# Shaping a minibinder against a Paenibacillus HPt domain

The target is an HPt domain-containing protein from Paenibacillus.

Target sequence: MGKARWFAVMSEERYRRILESTKSLFLEELRVKSADIADTIERWRLGSVADDRLVDHLYRQTHTLKGVALTVGFADVHDIADAVSEFKHRHEESPLPKEELDRLAERAMKLEIYR

Starting binder: PPEESEEERRRRRRFKKILRRLLRPLERRLREFREEAEEEGEDEEERPEFGILRYLFRQLKRLLRAFENGGPGDYERSFRRAVALVRALIQ

Computed backbone of the complex, before any changes:
Amino acid sequence: MGKARWFAVMSEERYRRILESTKSLFLEELRVKSADIADTIERWRLGSVADDRLVDHLYRQTHTLKGVALTVGFADVHDIADAVSEFKHRHEESPLPKEELDRLAERAMKLEIYR
Amino acid sequence: PPEESEEERRRRRRFKKILRRLLRPLERRLREFREEAEEEGEDEEERPEFGILRYLFRQLKRLLRAFENGGPGDYERSFRRAVALVRALIQ
């Protein structure tokens, strides 16, 4: 185990700068997606978005954040993306009842603090 | 909405060209990274460097697609950040 050879010759200072730049890009994406997720959940609650579309949309938006979230220090975002992924997989096996869809929406709405 | 000037069109074309020149080496490096992890018996998903590389690759592809489709948004700042980061990684 260990780091890939690409990063093996890089100074710790340069690596930290790369992480900080990556975090900045991540936060910009997070802000945009948290707003979009909140809007989608509101529309779903008003009846404008179907259950399947809600589940698929929340999965797509959070999945793109998951891959780097832990690396840039956002374990809460990673955990939310994991939870959404689990709801998505269960929904594929059997349509989620309303109570579970409400729980999915409540969990994803926690991202709104990043708007 | 303000119309795009000829200078802005030339800048966008230049950024698109730079992105395309950067995507190939980055994609190749990502593939090499996966191959090294497999040879060492490691899960590539557990390496922070892979997460950074995959994220950057995705961001660059999104910017390139936006340029090709004429998509809206303030992508110039994100583009400059992504280019600087990729150049730092592949020096």

Every structure and binding outcome here is a computer prediction, and none comes from an experiment.

## Around the target's Thr71 and Trp6

Problem: Pro48, in the binder's second helix, rests against the target's Thr71. What does Pro48Ala do?

Solution: Predicted binding is essentially unchanged, so the starting design remains the baseline. Alanine only grazes Thr71, while the binder's Glu49 gains a salt bridge to the target's Arg5. The proline contact seems dispensable.

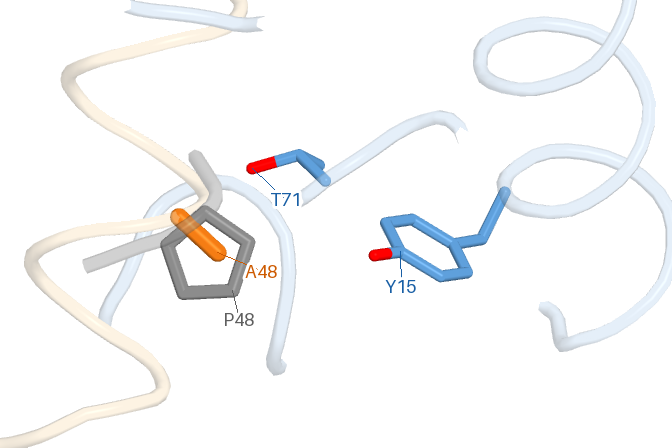
Pro48Ala near the target's Tyr15 and Thr71, with the old side chain gray, the new one orange and target residues blue. Only one of the repeated predictions is pictured each time, with dashes for its possible hydrogen bonds; a bond that most other predictions lack is treated as absent in the text.

Problem: The binder's Arg29 and Ile90 both lie against the target's Trp6. How does Arg29Glu/Ile90Val fare?

Solution: Computed binding barely moves, and neither mutation is kept. Both new residues still touch Trp6, and Glu29 adds a hydrogen bond to the backbone of the target's Arg5. Preserving the ring contact may matter more here than charge.

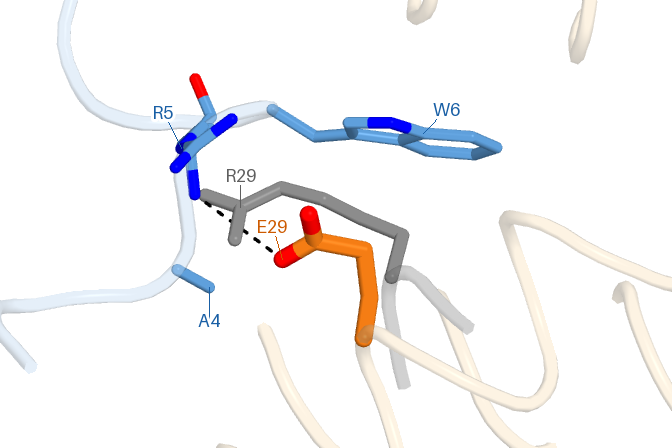
Arg29Glu beside the target's Ala4, Arg5 and Trp6.

## Helix 3 and the target's Ile18

Problem: The binder's Ala88 touches the target's Ile18 and makes a backbone hydrogen bond to its Arg14. What follows from Ala88Thr?

Solution: Computed binding goes up, and this design becomes the baseline. Threonine keeps the Ile18 contact, though position 88 loses the hydrogen bond. The binder shifts, bringing its Tyr55 and Leu56 against the target's Thr22 and its Leu53 against the target's Phe7. The benefit may come from this reseating.

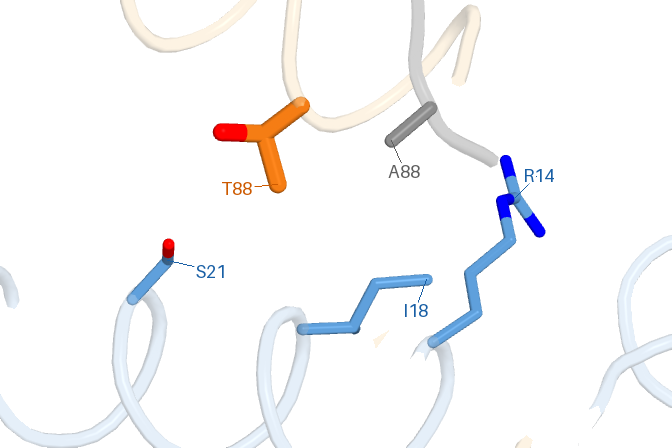
Ala88Thr with the target's Arg14, Ile18 and Ser21.

Problem: Next door, the binder's Leu89 contacts the target's Trp6 and forms a backbone hydrogen bond with its Arg14. What about Leu89Phe?

Solution: The calculation disfavors it, so leucine stays. Phenylalanine reaches the target's Trp6, Phe7, Met10 and Ile18, but the hydrogen bond disappears, as do helix 2 contacts with the target's Trp6, Thr22 and Leu25. A bulky ring probably gains local packing at its neighbors' expense.

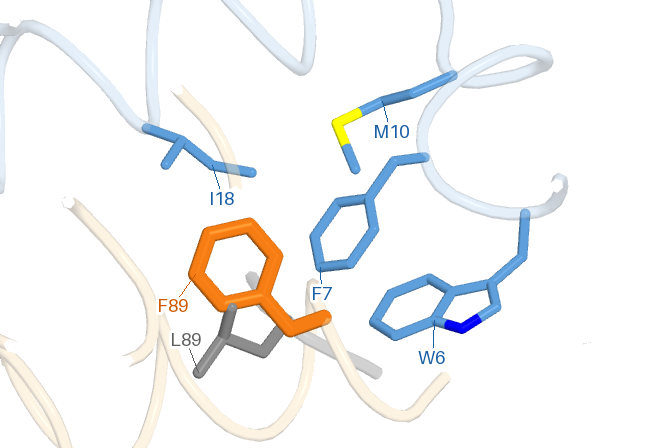
Leu89Phe among the target's Trp6, Phe7, Met10 and Ile18, with the old binder overlaid on the new pose.

## The Gly67 loop and the binder's first helix

Problem: The binder's Gly51 only brushes the target's Val68. What happens with Gly51Arg?

Solution: The mutation is predicted to boost binding and joins the baseline. Arginine hydrogen bonds to the backbone of the target's Gly67, and the pose shifts. Loops often expose backbone carbonyls that a long hydrogen bond donor can reach, which may explain the gain. Replacing glycine could also steady the helix.

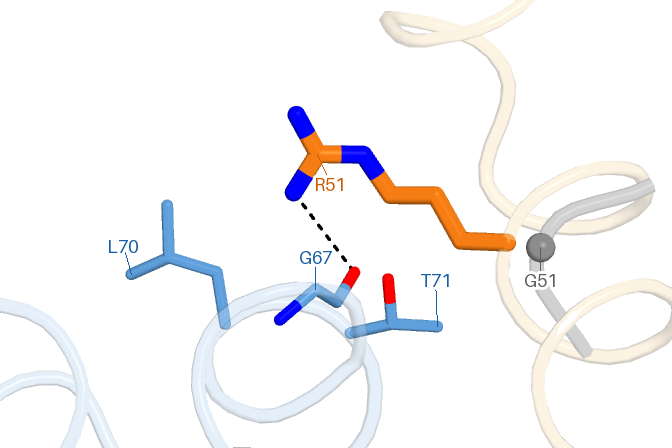
Gly51Arg near the target's Gly67, Leu70 and Thr71.

Problem: Glu35, in the binder's first helix, has no lasting contact with the target. Does Glu35Arg matter?

Solution: Computed binding goes down sharply, and the mutation is dropped. Arg35 makes no lasting contact either, yet the binder moves and loses its hydrogen bonds to the backbone of the target's Gly67 and Leu25. Nothing at position 35 explains the movement.

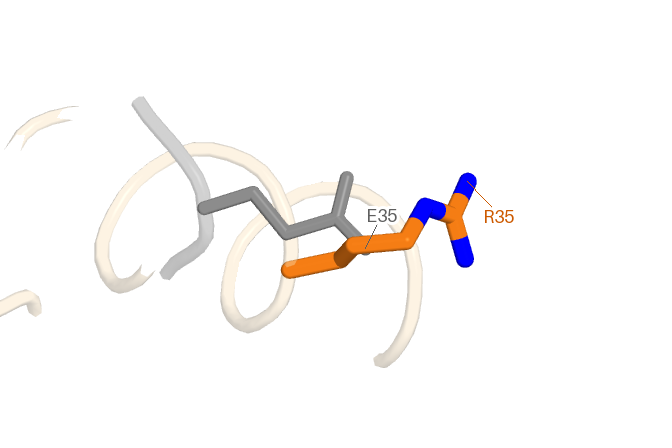
Glu35Arg, with no target residue close enough to draw.

## The face from Arg14 to Glu29

Problem: The binder's Gln59 hydrogen bonds to the target's Glu29. Its Arg81 lies on the target's Leu25 and bonds to that residue's backbone, while its Leu85 hardly reaches Leu25. What does Gln59Arg/Arg81Lys/Leu85Ala do?

Solution: Predicted binding is improved, and all three enter the baseline. Arg59 forms a salt bridge with Glu29 and leans on Leu25. Lys81 hydrogen bonds to the target's Ser24 and touches its Leu25 and Glu28, while Ala85 sits against its Ser21. Positive charge plausibly suits this acidic patch, and alanine may let helix 3 lie closer, but this design cannot separate the effects.

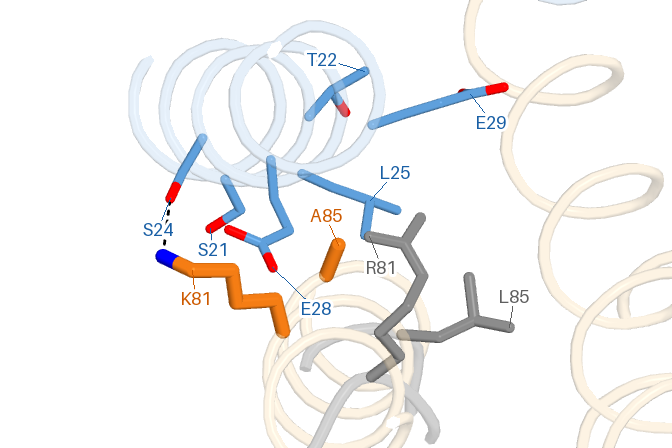
Arg81Lys and Leu85Ala facing the target's Ser21, Thr22, Ser24, Leu25, Glu28 and Glu29.

Problem: The binder's Glu49 touches the target's Phe7, Leu53 its Trp6, and Thr88 its Arg14, Arg17 and Ile18. How does Glu49Ile/Leu53Lys/Thr88Ile fare?

Solution: It is strongly disfavored by the calculation and discarded. Ile88 keeps threonine's contacts, Ile49 moves to the target's Tyr15, and Lys53 has no steady partner. The binder's Arg29 also leaves Trp6. Lost packing around that ring is a plausible cause, though no single mutation can be blamed.

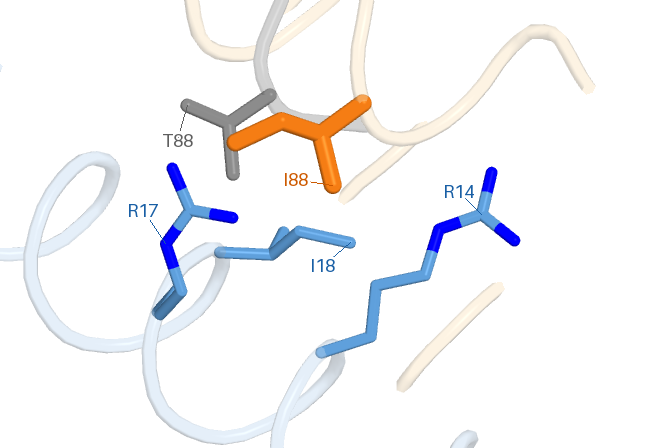
Thr88Ile beside the target's Arg14, Arg17 and Ile18.

Problem: The binder's Ala85 sits against the target's Ser21. What happens when Ala85Leu restores the original residue?

Solution: Predicted binding is reduced, so alanine stays. Leucine touches the target's Ile18, Ser21 and Thr22, but the binder's Tyr55 and Arg59 come off the target's Leu25, and its Ile52 leaves the target's Tyr15. The larger side chain may act as a wedge. Tested alone, it suggests that alanine contributed to the earlier triple mutant's gain.

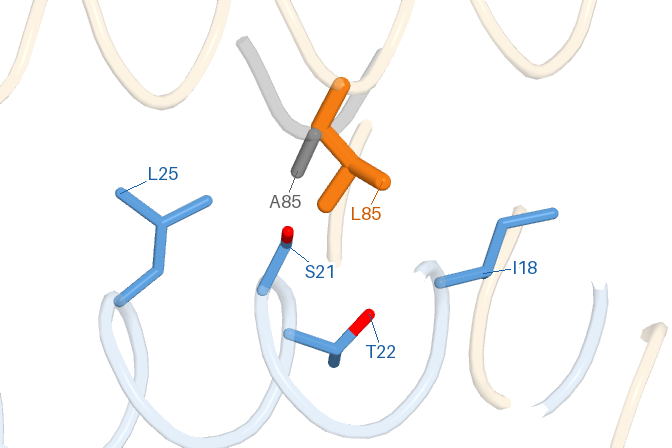
Ala85Leu with the target's Ile18, Ser21, Thr22 and Leu25.

Problem: The binder's Leu53 contacts the target's Trp6. Its Tyr55 nestles among the target's Thr22, Leu25, Phe26, Glu29 and Val68, hydrogen bonding to Glu29. What comes of Leu53Gln/Tyr55Trp?

Solution: The pair is expected to hurt binding badly and is set aside. Gln53 still touches Trp6. Trp55 keeps most of the packing but trades Glu29 for a hydrogen bond to the backbone of the target's Thr64, and the binder's Arg59 stops lying against Leu25 and Glu29. Losing tyrosine's hydroxyl may be costly, though a polar residue at 53 could also be responsible.

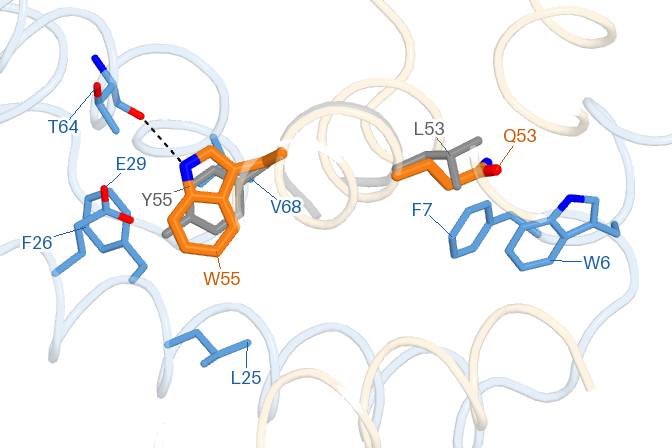
Leu53Gln and Tyr55Trp with the target's Trp6, Phe7, Leu25, Phe26, Glu29, Thr64 and Val68.

Problem: The binder's Ser78 scarcely reaches the target's Leu25 and Glu28, and its Ile90 only skims the target's Arg14. What is the effect of Ser78Leu/Ile90Leu?

Solution: The calculation favors the pair, which becomes the baseline. Leu78 settles against the target's Leu25, Glu28 and Glu29, while Leu90 remains marginal. Covering Leu25 and the glutamates' nonpolar stems is the likelier explanation, although neither mutation is tested alone.

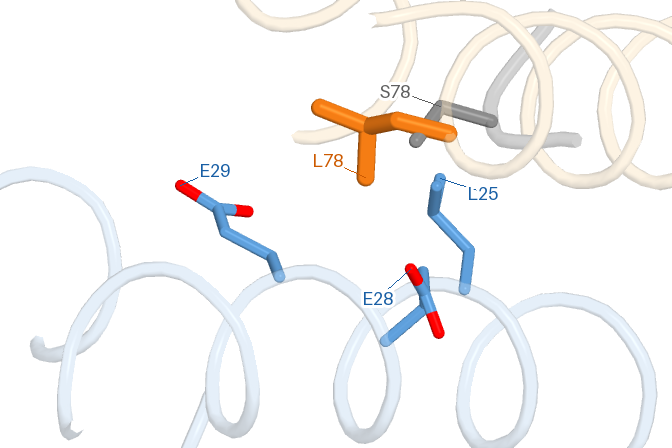
Ser78Leu against the target's Leu25, Glu28 and Glu29.

## Helix 1 and the target's N-terminal end

Problem: The binder's Arg29 lies on the target's Trp6, and its Gln91 makes a backbone hydrogen bond with the target's Arg14. What does Arg29Glu/Gln91Ala change?

Solution: Predicted binding is about the same, and the baseline stands. Both contacts fade, but the binder's Phe33 picks up Trp6 and its Glu39 forms a salt bridge with the target's Lys3. These exchanges may cancel out.

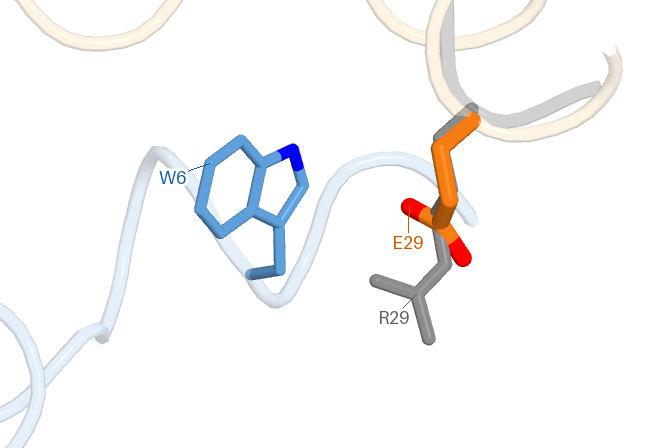
Arg29Glu near the target's Trp6.

Problem: The binder's Glu35 still has no steady partner on the target. How does Glu35Arg fare on the present baseline?

Solution: This time computed binding holds roughly level, and the mutation is not kept. Arginine again makes no lasting contact. The earlier penalty may reflect a more easily disturbed pose, rather than any need for glutamate.

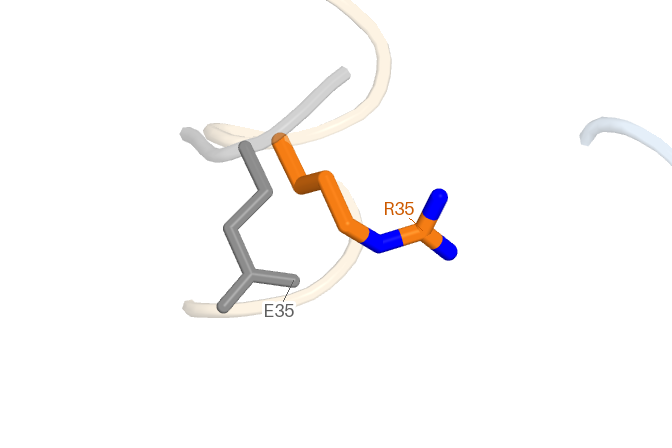
Glu35Arg, again with no target residue near enough to show.

Problem: The binder's Glu36 touches the target's Ala4 and Arg5, while its loop residue Glu42 has no steady contact. What about Glu36Leu/Glu42Leu?

Solution: The pair is expected neither to help nor to hurt much, and is left out. Leu36 retains only Ala4, and Leu42 finds no partner. Extra hydrophobic surface probably achieves little where it has nothing new to cover.

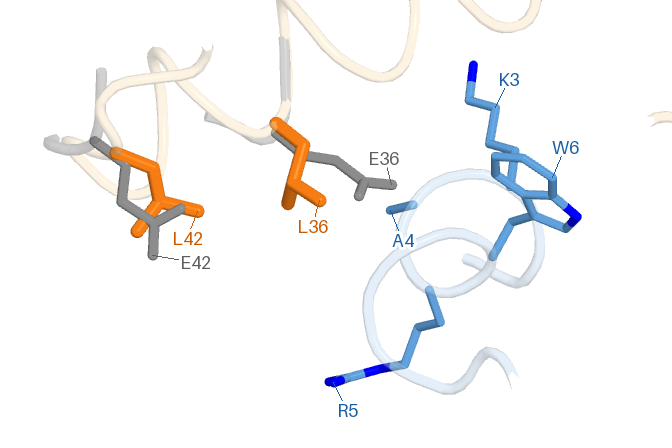
Glu36Leu and Glu42Leu, with the target's Lys3, Ala4, Arg5 and Trp6.

## Around the target's Trp6 and Phe7

Problem: The binder's Phe33 touches the target's Phe7, Ala85 its Ser21, and Leu89 its Trp6, Ile18 and Arg14. What follows from Phe33Leu/Ala85Val/Leu89Trp?

Solution: The combination is predicted to diminish binding greatly and is discarded. Leu33 loses contact, Val85 stays on Ser21, and Trp89 keeps Arg14 and Ile18 but leaves Trp6. The binder's Arg29 and Glu49 also let go of the two aromatic rings. Excess bulk at 85 and 89 would fit the earlier single mutations, but losing Phe33 may matter too.

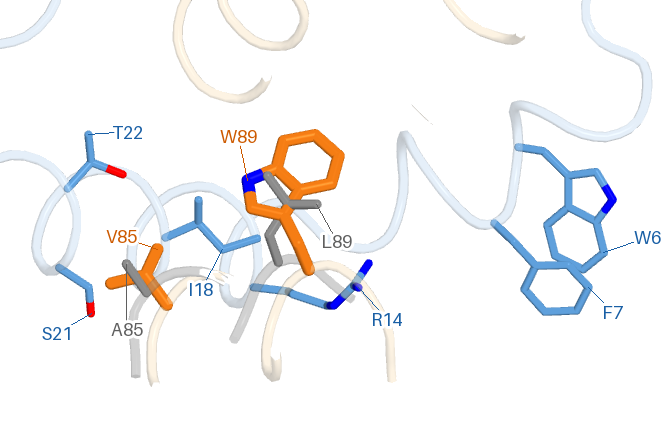
Ala85Val and Leu89Trp with the target's Trp6, Phe7, Arg14, Ile18, Ser21 and Thr22.

Problem: The binder's Glu42 has no regular partner, and its Glu49 rests on the target's Phe7. What does Glu42Gln/Glu49Ile do?

Solution: Predicted binding is practically unchanged, so the baseline is retained. Gln42 makes no steady contact, while Ile49 touches the target's Phe7, Met10 and Tyr15 without evident benefit. Its tolerance here suggests that Leu53Lys or Thr88Ile drove the earlier loss, although the baseline has since changed.

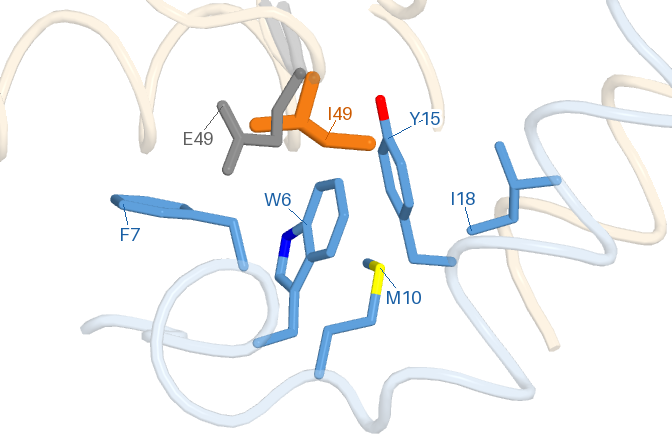
Glu49Ile among the target's Trp6, Phe7, Met10, Tyr15 and Ile18.

## What this target wants

The best design carries Gly51Arg/Gln59Arg/Ser78Leu/Arg81Lys/Leu85Ala/Ala88Thr/Ile90Leu. Its predicted binding is far better than the starting design's, and its interface is modelled with confidence.

Final binder: PPEESEEERRRRRRFKKILRRLLRPLERRLREFREEAEEEGEDEEERPEFRILRYLFRRLKRLLRAFENGGPGDYERLFRKAVAAVRTLLQ

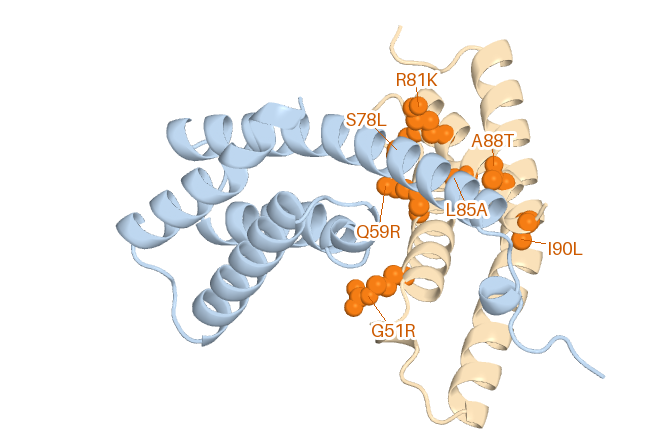
The final complex, with the target pale blue, the binder pale orange and side chains that differ from the start as orange spheres.

The predictions favor a binder that surrounds the target's Leu25 and pairs with its Glu29. In the binder, Tyr55 supplies a ring and a hydroxyl, Arg59 a salt bridge, and Leu78 and Lys81 further packing. Of these, none is tested alone, so the support is for the arrangement as a whole.

Single mutations give firmer guidance on the binder's other positions. The calculations prefer arginine to glycine at 51, reaching the target's Gly67 backbone, and small alanine to leucine at 85, opposite its Ser21. Near the target's Ile18, they prefer threonine to alanine at 88 and leucine to phenylalanine at 89.

They argue against extra bulk at binder positions 85 and 89 and, less directly, against a polar residue at 53, tryptophan at 55, or stripping contacts from the target's Trp6 and Phe7. Binder positions 29, 36, 42, 48 and 49 appear tolerant. A larger side chain is expected to help only when it adds contact without displacing the packing around it.